Shaping a nanobody against an archaeal VapC toxin

The starting design is a nanobody modelled against a VapC family toxin, from an archaeal type II toxin-antitoxin system.

Target sequence: MYFIDSSIFLELYLMQDKWEDCEVLFQKIADSKLTAACSDFLIYSSIIVMETRAKEIERIKKFLVMIENLGGLRIIRPGLEEWKNATKTMKEENLDFDDALVISCMKANNIRDLISFDRHFDKVKEIRRIEPRGVL

Starting nanobody: QVQLQESGGGLVQPGGSLRLSCAASGSISGISAVGWYRQAPGKQRELVAAIMKLLGTSYADSVKGRFTISRDNAKNTVYLQMNSLKPEDTAVYYCTAYDVELLETYWGQGTQVTVSS

Predicted structure:
Amino acid sequence: MYFIDSSIFLELYLMQDKWEDCEVLFQKIADSKLTAACSDFLIYSSIIVMETRAKEIERIKKFLVMIENLGGLRIIRPGLEEWKNATKTMKEENLDFDDALVISCMKANNIRDLISFDRHFDKVKEIRRIEPRGVL
Amino acid sequence: QVQLQESGGGLVQPGGSLRLSCAASGSISGISAVGWYRQAPGKQRELVAAIMKLLGTSYADSVKGRFTISRDNAKNTVYLQMNSLKPEDTAVYYCTAYDVELLETYWGQGTQVTVSS
């Protein structure tokens, strides 16, 4: 099982350099050929970025419909215990809260593999960061 | 193997319109996404428009409201309708198709679009 951070959602939505690899990844998840998890806060923060870049309401709705149709995706809703644990990770790994909360969610759910373009995670010993091409 | 052939480029005055076509032939079963890129002299190649499988038609900010991407699946052809053309739209336009089996992009040869008075 893989955890997906916001960099993967935004690569697709904003049509960045590797958006095609991300679309293939999401199609595999939609078909349940690959199982993944993300957190509700990552979907929320991704939409805030999308709104800030361009207020394209119908495209944001299409993104949410895509998320709903990802049959292999589990959406995790962290509680305050995960949030408190994230503050320890912020200090130990020198990460901002969003990244530390990703680690806290992964640990709470026994997930070691992170699909992300964010190299900040490379310093975290308990996880393995993989780009989309590495799991296709 | 996919082969892409573009047509419809040319010289046009500002405010004018052009329609680019891209015919695909060969083994197209692995193709998931199609798009148009452009490259102006001295600039990096940029994505202009795409038909994304999961998010539908998508456009660069610089062309929204002026350009429309579409496809005719019966003809294996992708179109780019370009309206209200501006001098900054001058570029070589490339049709692309993404092969999910090879994880690679096929490129057409490019067609020149020149917007000049």

Numbering runs sequentially along each chain, without an antibody scheme. Every reported effect rests on a model's assessment of the interface, so structures and outcomes alike are computed, not measured.

The binder sits on a mostly helical surface. Its A33, L47, A50 and M52 gather around target W19. In CDR2, the backbone of K53 and L54 hydrogen bonds to target E23, L55 lies against target L12, Y13, R59, K62 and F63, and S58 hydrogen bonds to target R59. In CDR3, Y98 reaches target E20, D21 and V24, V100 touches target V24, and L103 meets target R133 and L136. Each step makes replacements in the binder and is compared with the best design so far.

Problem. What does M52->L do in CDR2?

Solution. The predicted effect is negative, and methionine stays. Leucine keeps the contacts with target L12, M15 and W19 and adds E23, so no lost contact explains the result. Both side chains are hydrophobic, but the flexible, unbranched one may fit more comfortably.

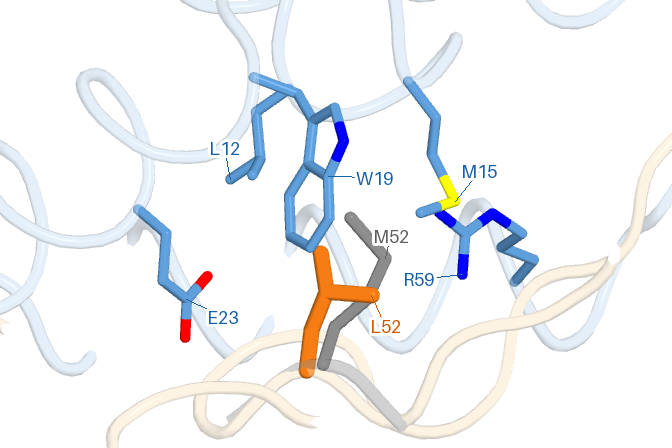
M52->L beside target L12, M15, W19 and E23, with the old side chain gray, the new one orange and target residues blue. Throughout, dashed lines are the polar contacts of just the one model drawn; the description keeps to bonds found in a majority of the models.

Problem. What happens when S58->Q lengthens a polar side chain in CDR2?

Solution. The prediction is essentially unchanged, so serine remains. Glutamine likewise rests on target M15 and hydrogen bonds to target R59. Elsewhere, binder Y37 gains a hydrogen bond to target W19 and binder L54 reaches target Q27, while binder K64 comes near the like charge of target R59. These shifts may offset one another.

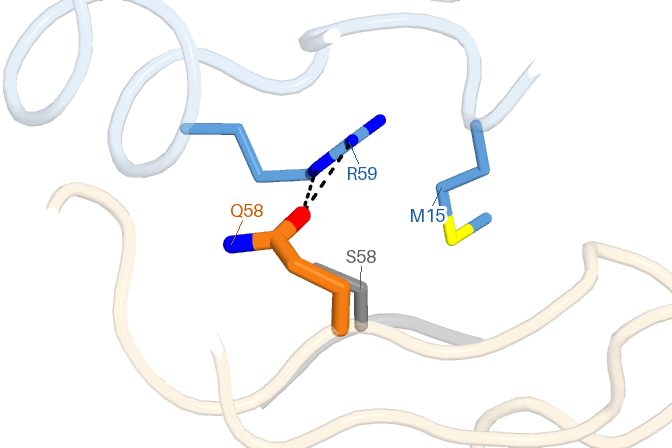
S58->Q with target M15 and R59.

Problem. How does the design respond to S32->M in CDR1 together with T57->A in CDR2?

Solution. The pair has a positive predicted effect, and both are carried forward. Serine had no steady partner, whereas methionine stretches across target E23, V24 and Q27. Position 57 only grazes target R59, before and after. The added packing is a plausible cause, though neither replacement is tested alone.

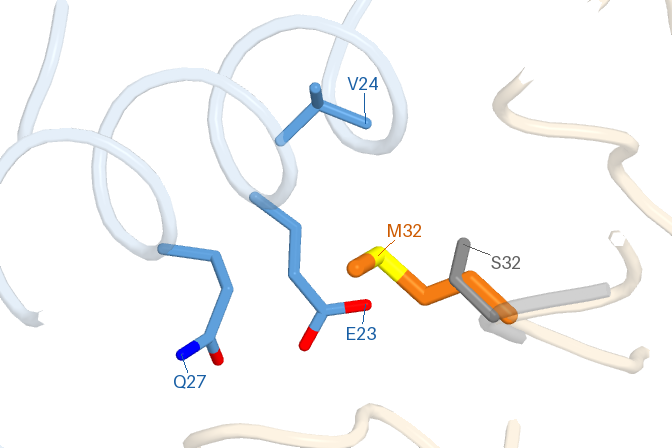
S32->M with target E23, V24 and Q27.

Problem. What comes of adding a hydroxyl group in CDR1 with A33->S?

Solution. The predicted effect is positive, and S33 joins the best design so far. Alanine and serine both lie against target W19, and no new hydrogen bond to the target appears. The contacts leave this gain unexplained.

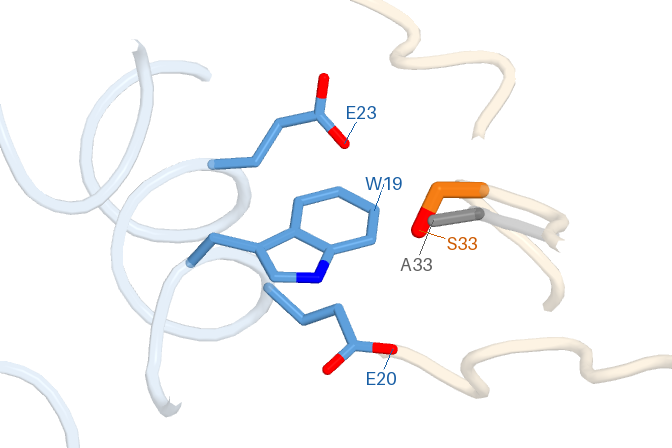
A33->S with target W19, E20 and E23.

Problem. What if M52->K puts a charge in CDR2?

Solution. This step is strongly negative in the prediction and is dropped. Methionine packed against target L12, M15 and W19. Lysine keeps the W19 packing and hydrogen bonds to the backbone of target L12 and L14, but sits near positively charged target R59. Binder K53 and K64 also lose packing. The new bonds probably cannot repay the cost of placing a charge in a hydrophobic patch beside another like it.

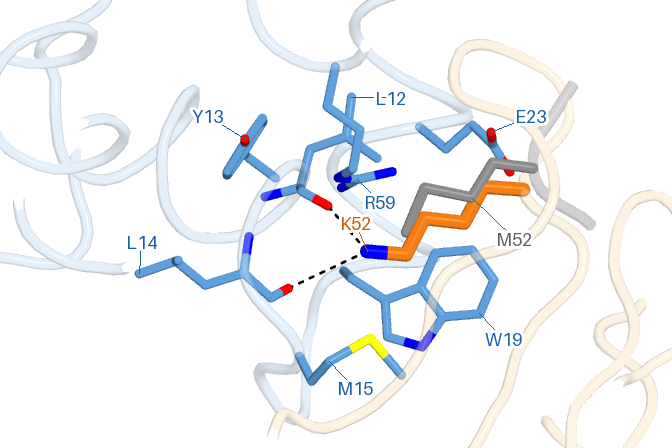
M52->K with target L12, L14, M15, W19 and R59.

Problem. How does a larger ring fare in CDR3, with Y98->W?

Solution. Its predicted effect is negative, so tyrosine is kept. Both rings lie on target E20 and V24, but tryptophan trades the hydrogen bond to target D21 for one to the E20 backbone. Binder S33 gains a hydrogen bond to target E23, while binder L103 loses its backbone bond to target R133. Tyrosine's size and hydroxyl seem better matched to this spot.

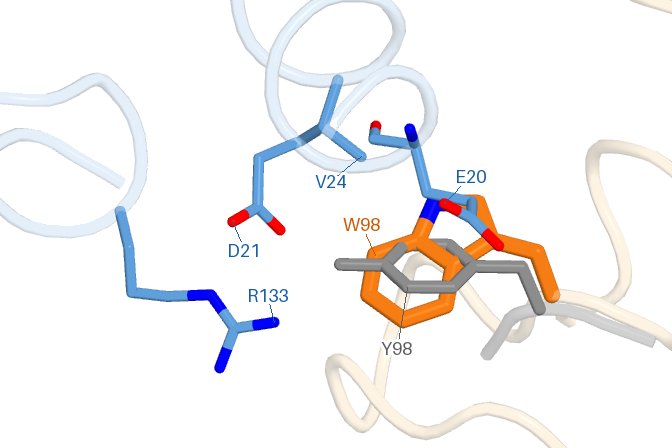
Y98->W with target E20, D21, V24 and R133.

Problem. What follows from K53->H in CDR2?

Solution. The predicted effect is neutral, and lysine stays. The backbone hydrogen bond to target E23 survives, and packing on target Q27 becomes a hydrogen bond. A main-chain bond needs no particular side chain, which may explain the tolerance.

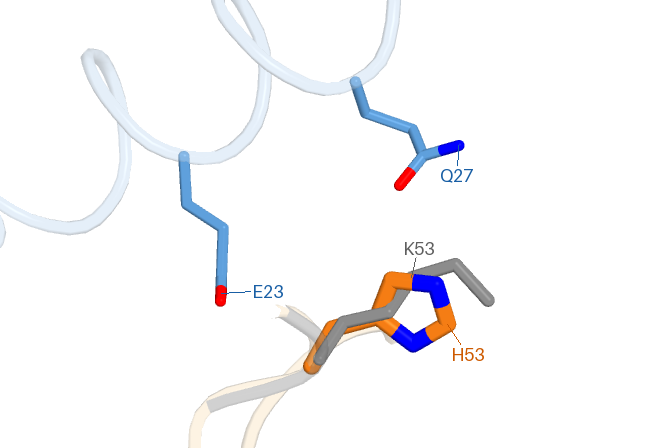
K53->H with target E23 and Q27.

Problem. What does the small, polar replacement L55->S do in CDR2?

Solution. The design suffers a large negative predicted effect and keeps its leucine. At this stage L55 nestles among target L12, Y13, R59, K62, F63 and M66. Serine reaches only Y13, although it hydrogen bonds there. Binder S58 loses its bond to target R59 and binder M52 leaves target M15. A new backbone bond from binder A57 to target K62 does not rescue the design. The likely cost is an emptied, largely hydrophobic pocket.

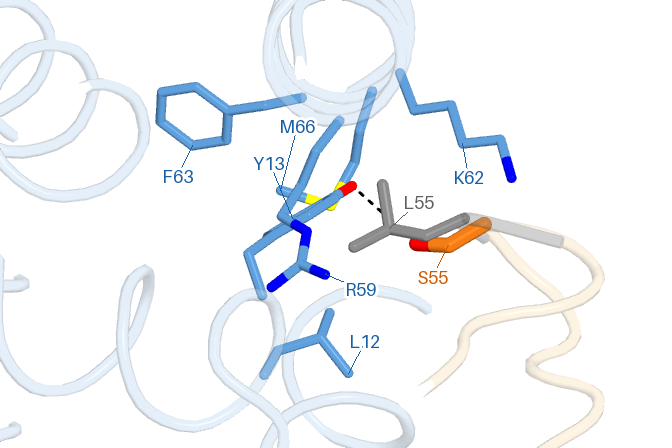
L55->S with target L12, Y13, R59, K62, F63 and M66.

Problem. What is the result of A50->S and L54->F in CDR2, combined with Y98->E in CDR3?

Solution. Together they are strongly negative in the prediction, and none is kept. The model cannot place this binder reliably, so its contacts are unknown. Previously A50 touched target W19, L54 lay on target E23, F26 and M66, and Y98 bonded to target D21. Glutamate might be repelled by target E20 and D21, but the blame cannot be divided.

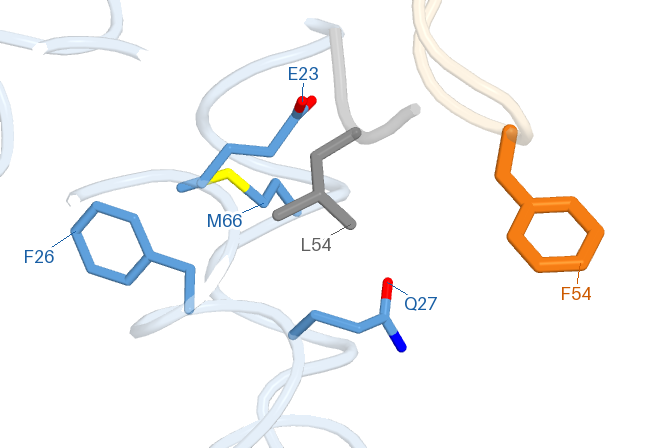
L54->F, laid onto the earlier design's pose, with target E23, F26, Q27 and M66.

Problem. What does M52->L do now that the binder carries M32, S33 and A57?

Solution. Again the predicted effect is negative, and M52 stays. As before, leucine retains target L12, M15 and W19 and adds E23. The same result in a different background supports the inference that shape matters here as well as hydrophobicity.

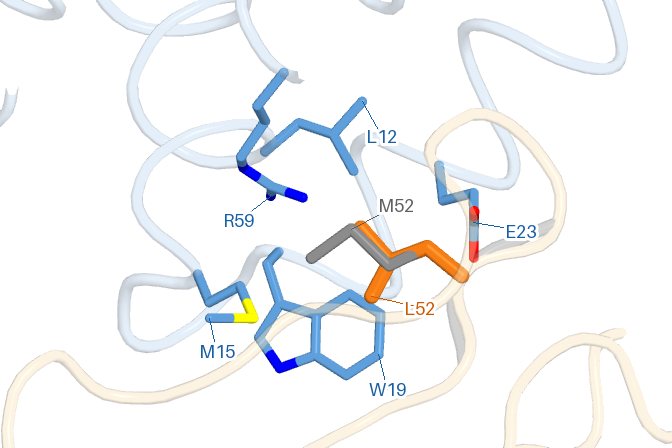
M52->L with target L12, M15, W19 and E23.

Problem. How do L54->R and L55->N in CDR2 work with L103->D in CDR3?

Solution. The predicted effect is strongly negative, and all are discarded. No dependable binding arrangement emerges. The leucines had covered target F26 and M66, the pocket by target L12 and F63, and target R133 and L136, respectively. Losing so much hydrophobic surface could account for this, although no single replacement is isolated.

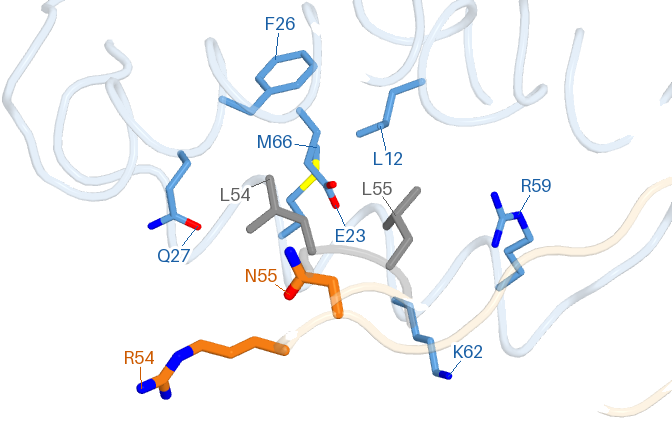
L54->R and L55->N, laid onto the earlier design's pose, with target L12, E23, F26, R59, K62 and M66.

Problem. What happens with M32->L in CDR1 and S58->Y in CDR2?

Solution. This pair comes out negative in the prediction and is set aside. Leucine holds target E23 and V24 but loses Q27. Tyrosine keeps target M15 but lacks serine's hydrogen bond to target R59. Binder L47 and K64 also lose packing on target W19 and E56, respectively. Either replacement could contribute.

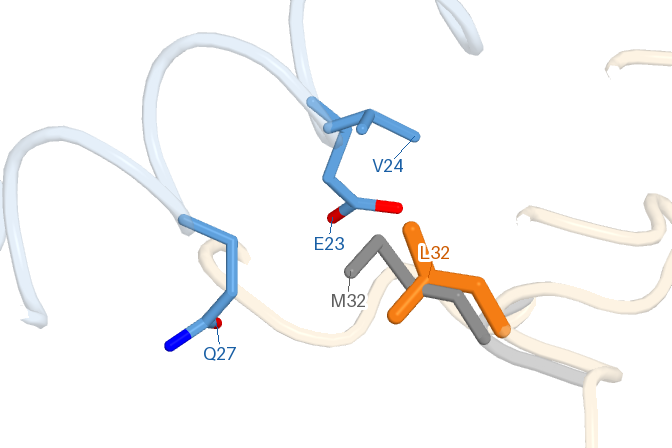
M32->L with target E23, V24 and Q27.

Problem. What do K53->R and Y59->L in CDR2 do alongside V100->E in CDR3?

Solution. Their predicted effect is positive, and all three enter the best design so far. Arginine keeps the backbone bond to target E23 and hydrogen bonds to target Q27. Binder position 59 only brushes target M15 either way. Glutamate largely gives up valine's contact with target V24, which binder L103 now packs against. The credit is unclear, especially since histidine at 53 also bonded to target Q27 without a gain.

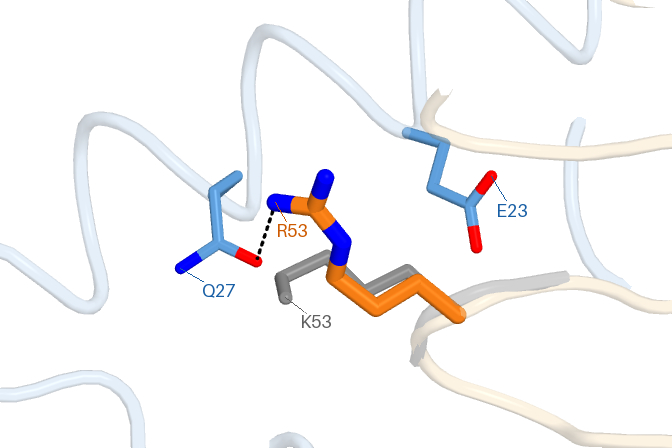
K53->R with target E23 and Q27.

Problem. What if CDR2 takes on bulk through A50->L, M52->Y and S58->F?

Solution. A large negative effect is predicted, and the set is rejected. The complex is too uncertain for new contacts to be read. Before this step, binder A50 and M52 pressed on target W19, and binder S58 touched target M15 and bonded to target R59. Crowding is a reasonable guess, and phenylalanine's side chain cannot make that bond.

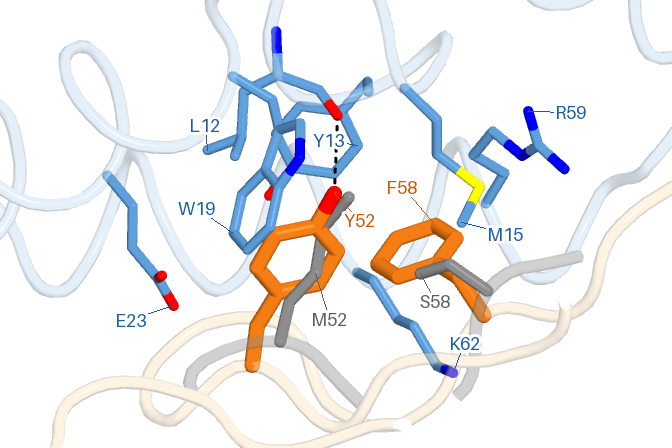
M52->Y and S58->F with target L12, M15, W19 and R59.

Problem. How do two positive charges fare, from L54->R in CDR2 and Y98->K in CDR3?

Solution. The prediction turns strongly negative, so neither is retained. Arginine touches target M66 and hydrogen bonds to target Q27, but loses leucine's packing on target E23 and F26 and the backbone bond to E23. Lysine stays on target E20 and V24 and forms a salt bridge with target D21, yet approaches the like charge of target R133. The new polar contacts apparently do not make up for these costs, whose shares are unknown.

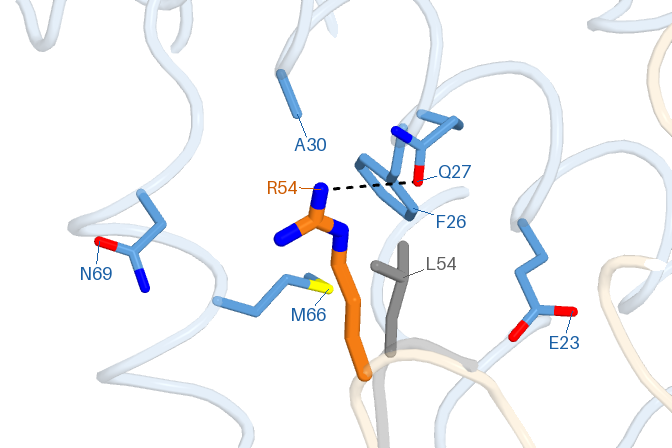
L54->R with target E23, F26, Q27 and M66.

Problem. What does M32->L do by itself in CDR1?

Solution. Alone it has a negative predicted effect, and methionine remains. Leucine again covers target E23 and V24 but misses Q27, and binder R53 loses its hydrogen bond to target Q27 as well. Methionine's longer reach appears to matter. This replacement may also account for the earlier loss alongside S58->Y.

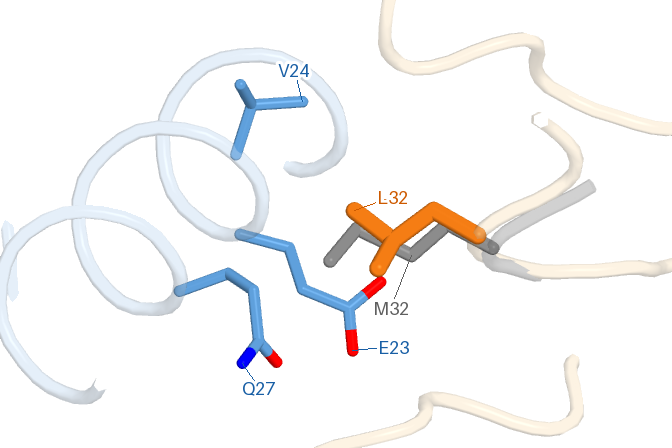
M32->L with target E23, V24 and Q27.

Problem. What results from M52->I with L55->Q in CDR2?

Solution. The predicted effect is strongly negative, and both are left behind. Isoleucine keeps target W19 but exchanges L12 for E23. Glutamine keeps target L12 and Y13 but loses K62, F63 and M66. Binder R53 and S58 lose their hydrogen bonds to target Q27 and R59, while binder D61 gains a salt bridge with target R59. The shares are unknown, but the result fits the earlier costs of branching at 52 and polarity at 55.

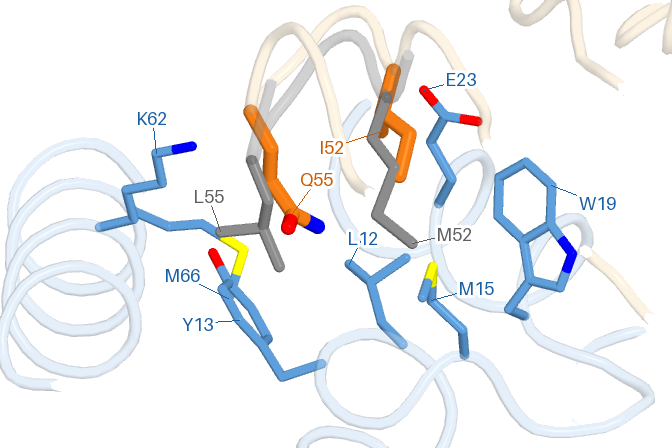
L55->Q and M52->I with target L12, Y13, W19, K62 and M66.

The best design overall carries S32->M, A33->S, K53->R, T57->A, Y59->L and V100->E. It is predicted to be far better than the start, with a confidently modelled interface.

Final nanobody: QVQLQESGGGLVQPGGSLRLSCAASGSISGIMSVGWYRQAPGKQRELVAAIMRLLGASLADSVKGRFTISRDNAKNTVYLQMNSLKPEDTAVYYCTAYDEELLETYWGQGTQVTVSS

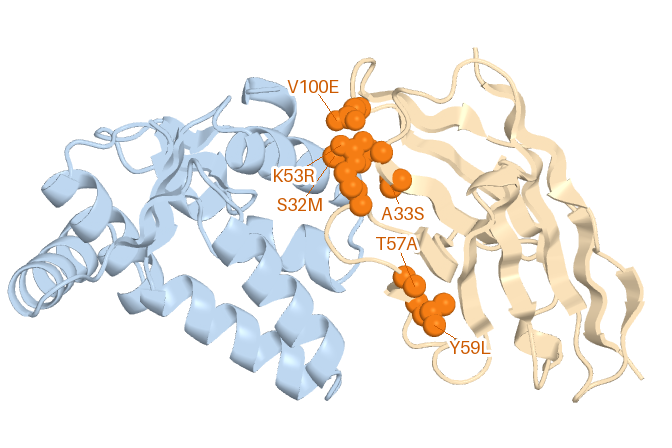
The whole final complex, with the target pale blue, the binder pale orange and side chains that differ from the start as orange spheres.

The predictions favor a hydrophobic core in CDR2. Binder 52 suits flexible, uncharged methionine against target L12 and W19, and binder 55 suits leucine among target L12, Y13, K62, F63 and M66. Leucine at binder 54 covers target F26 and M66, though it is only ever replaced in combination. The backbone at binder 53 and 54 holds target E23.

Around this core, the predictions favor a long methionine at binder 32 reaching target Q27, serine at 33 beside target W19, and tyrosine at 98 bonding to target D21. Binder 53 accommodates lysine, histidine or arginine, and 58 accepts serine or glutamine as a partner for target R59. Binder L103 rests on target V24, R133 and L136, while binder D61 and K64 form salt bridges with target R53 and E56, although their individual worth is untested.

The predictions argue against charge or branching at binder 52, a small polar residue at 55, leucine at 32 and tryptophan at 98. More tentatively, they discourage added bulk around target W19 and charge at binder 54. On this surface, a new hydrogen bond or salt bridge is not expected to make up for lost hydrophobic packing.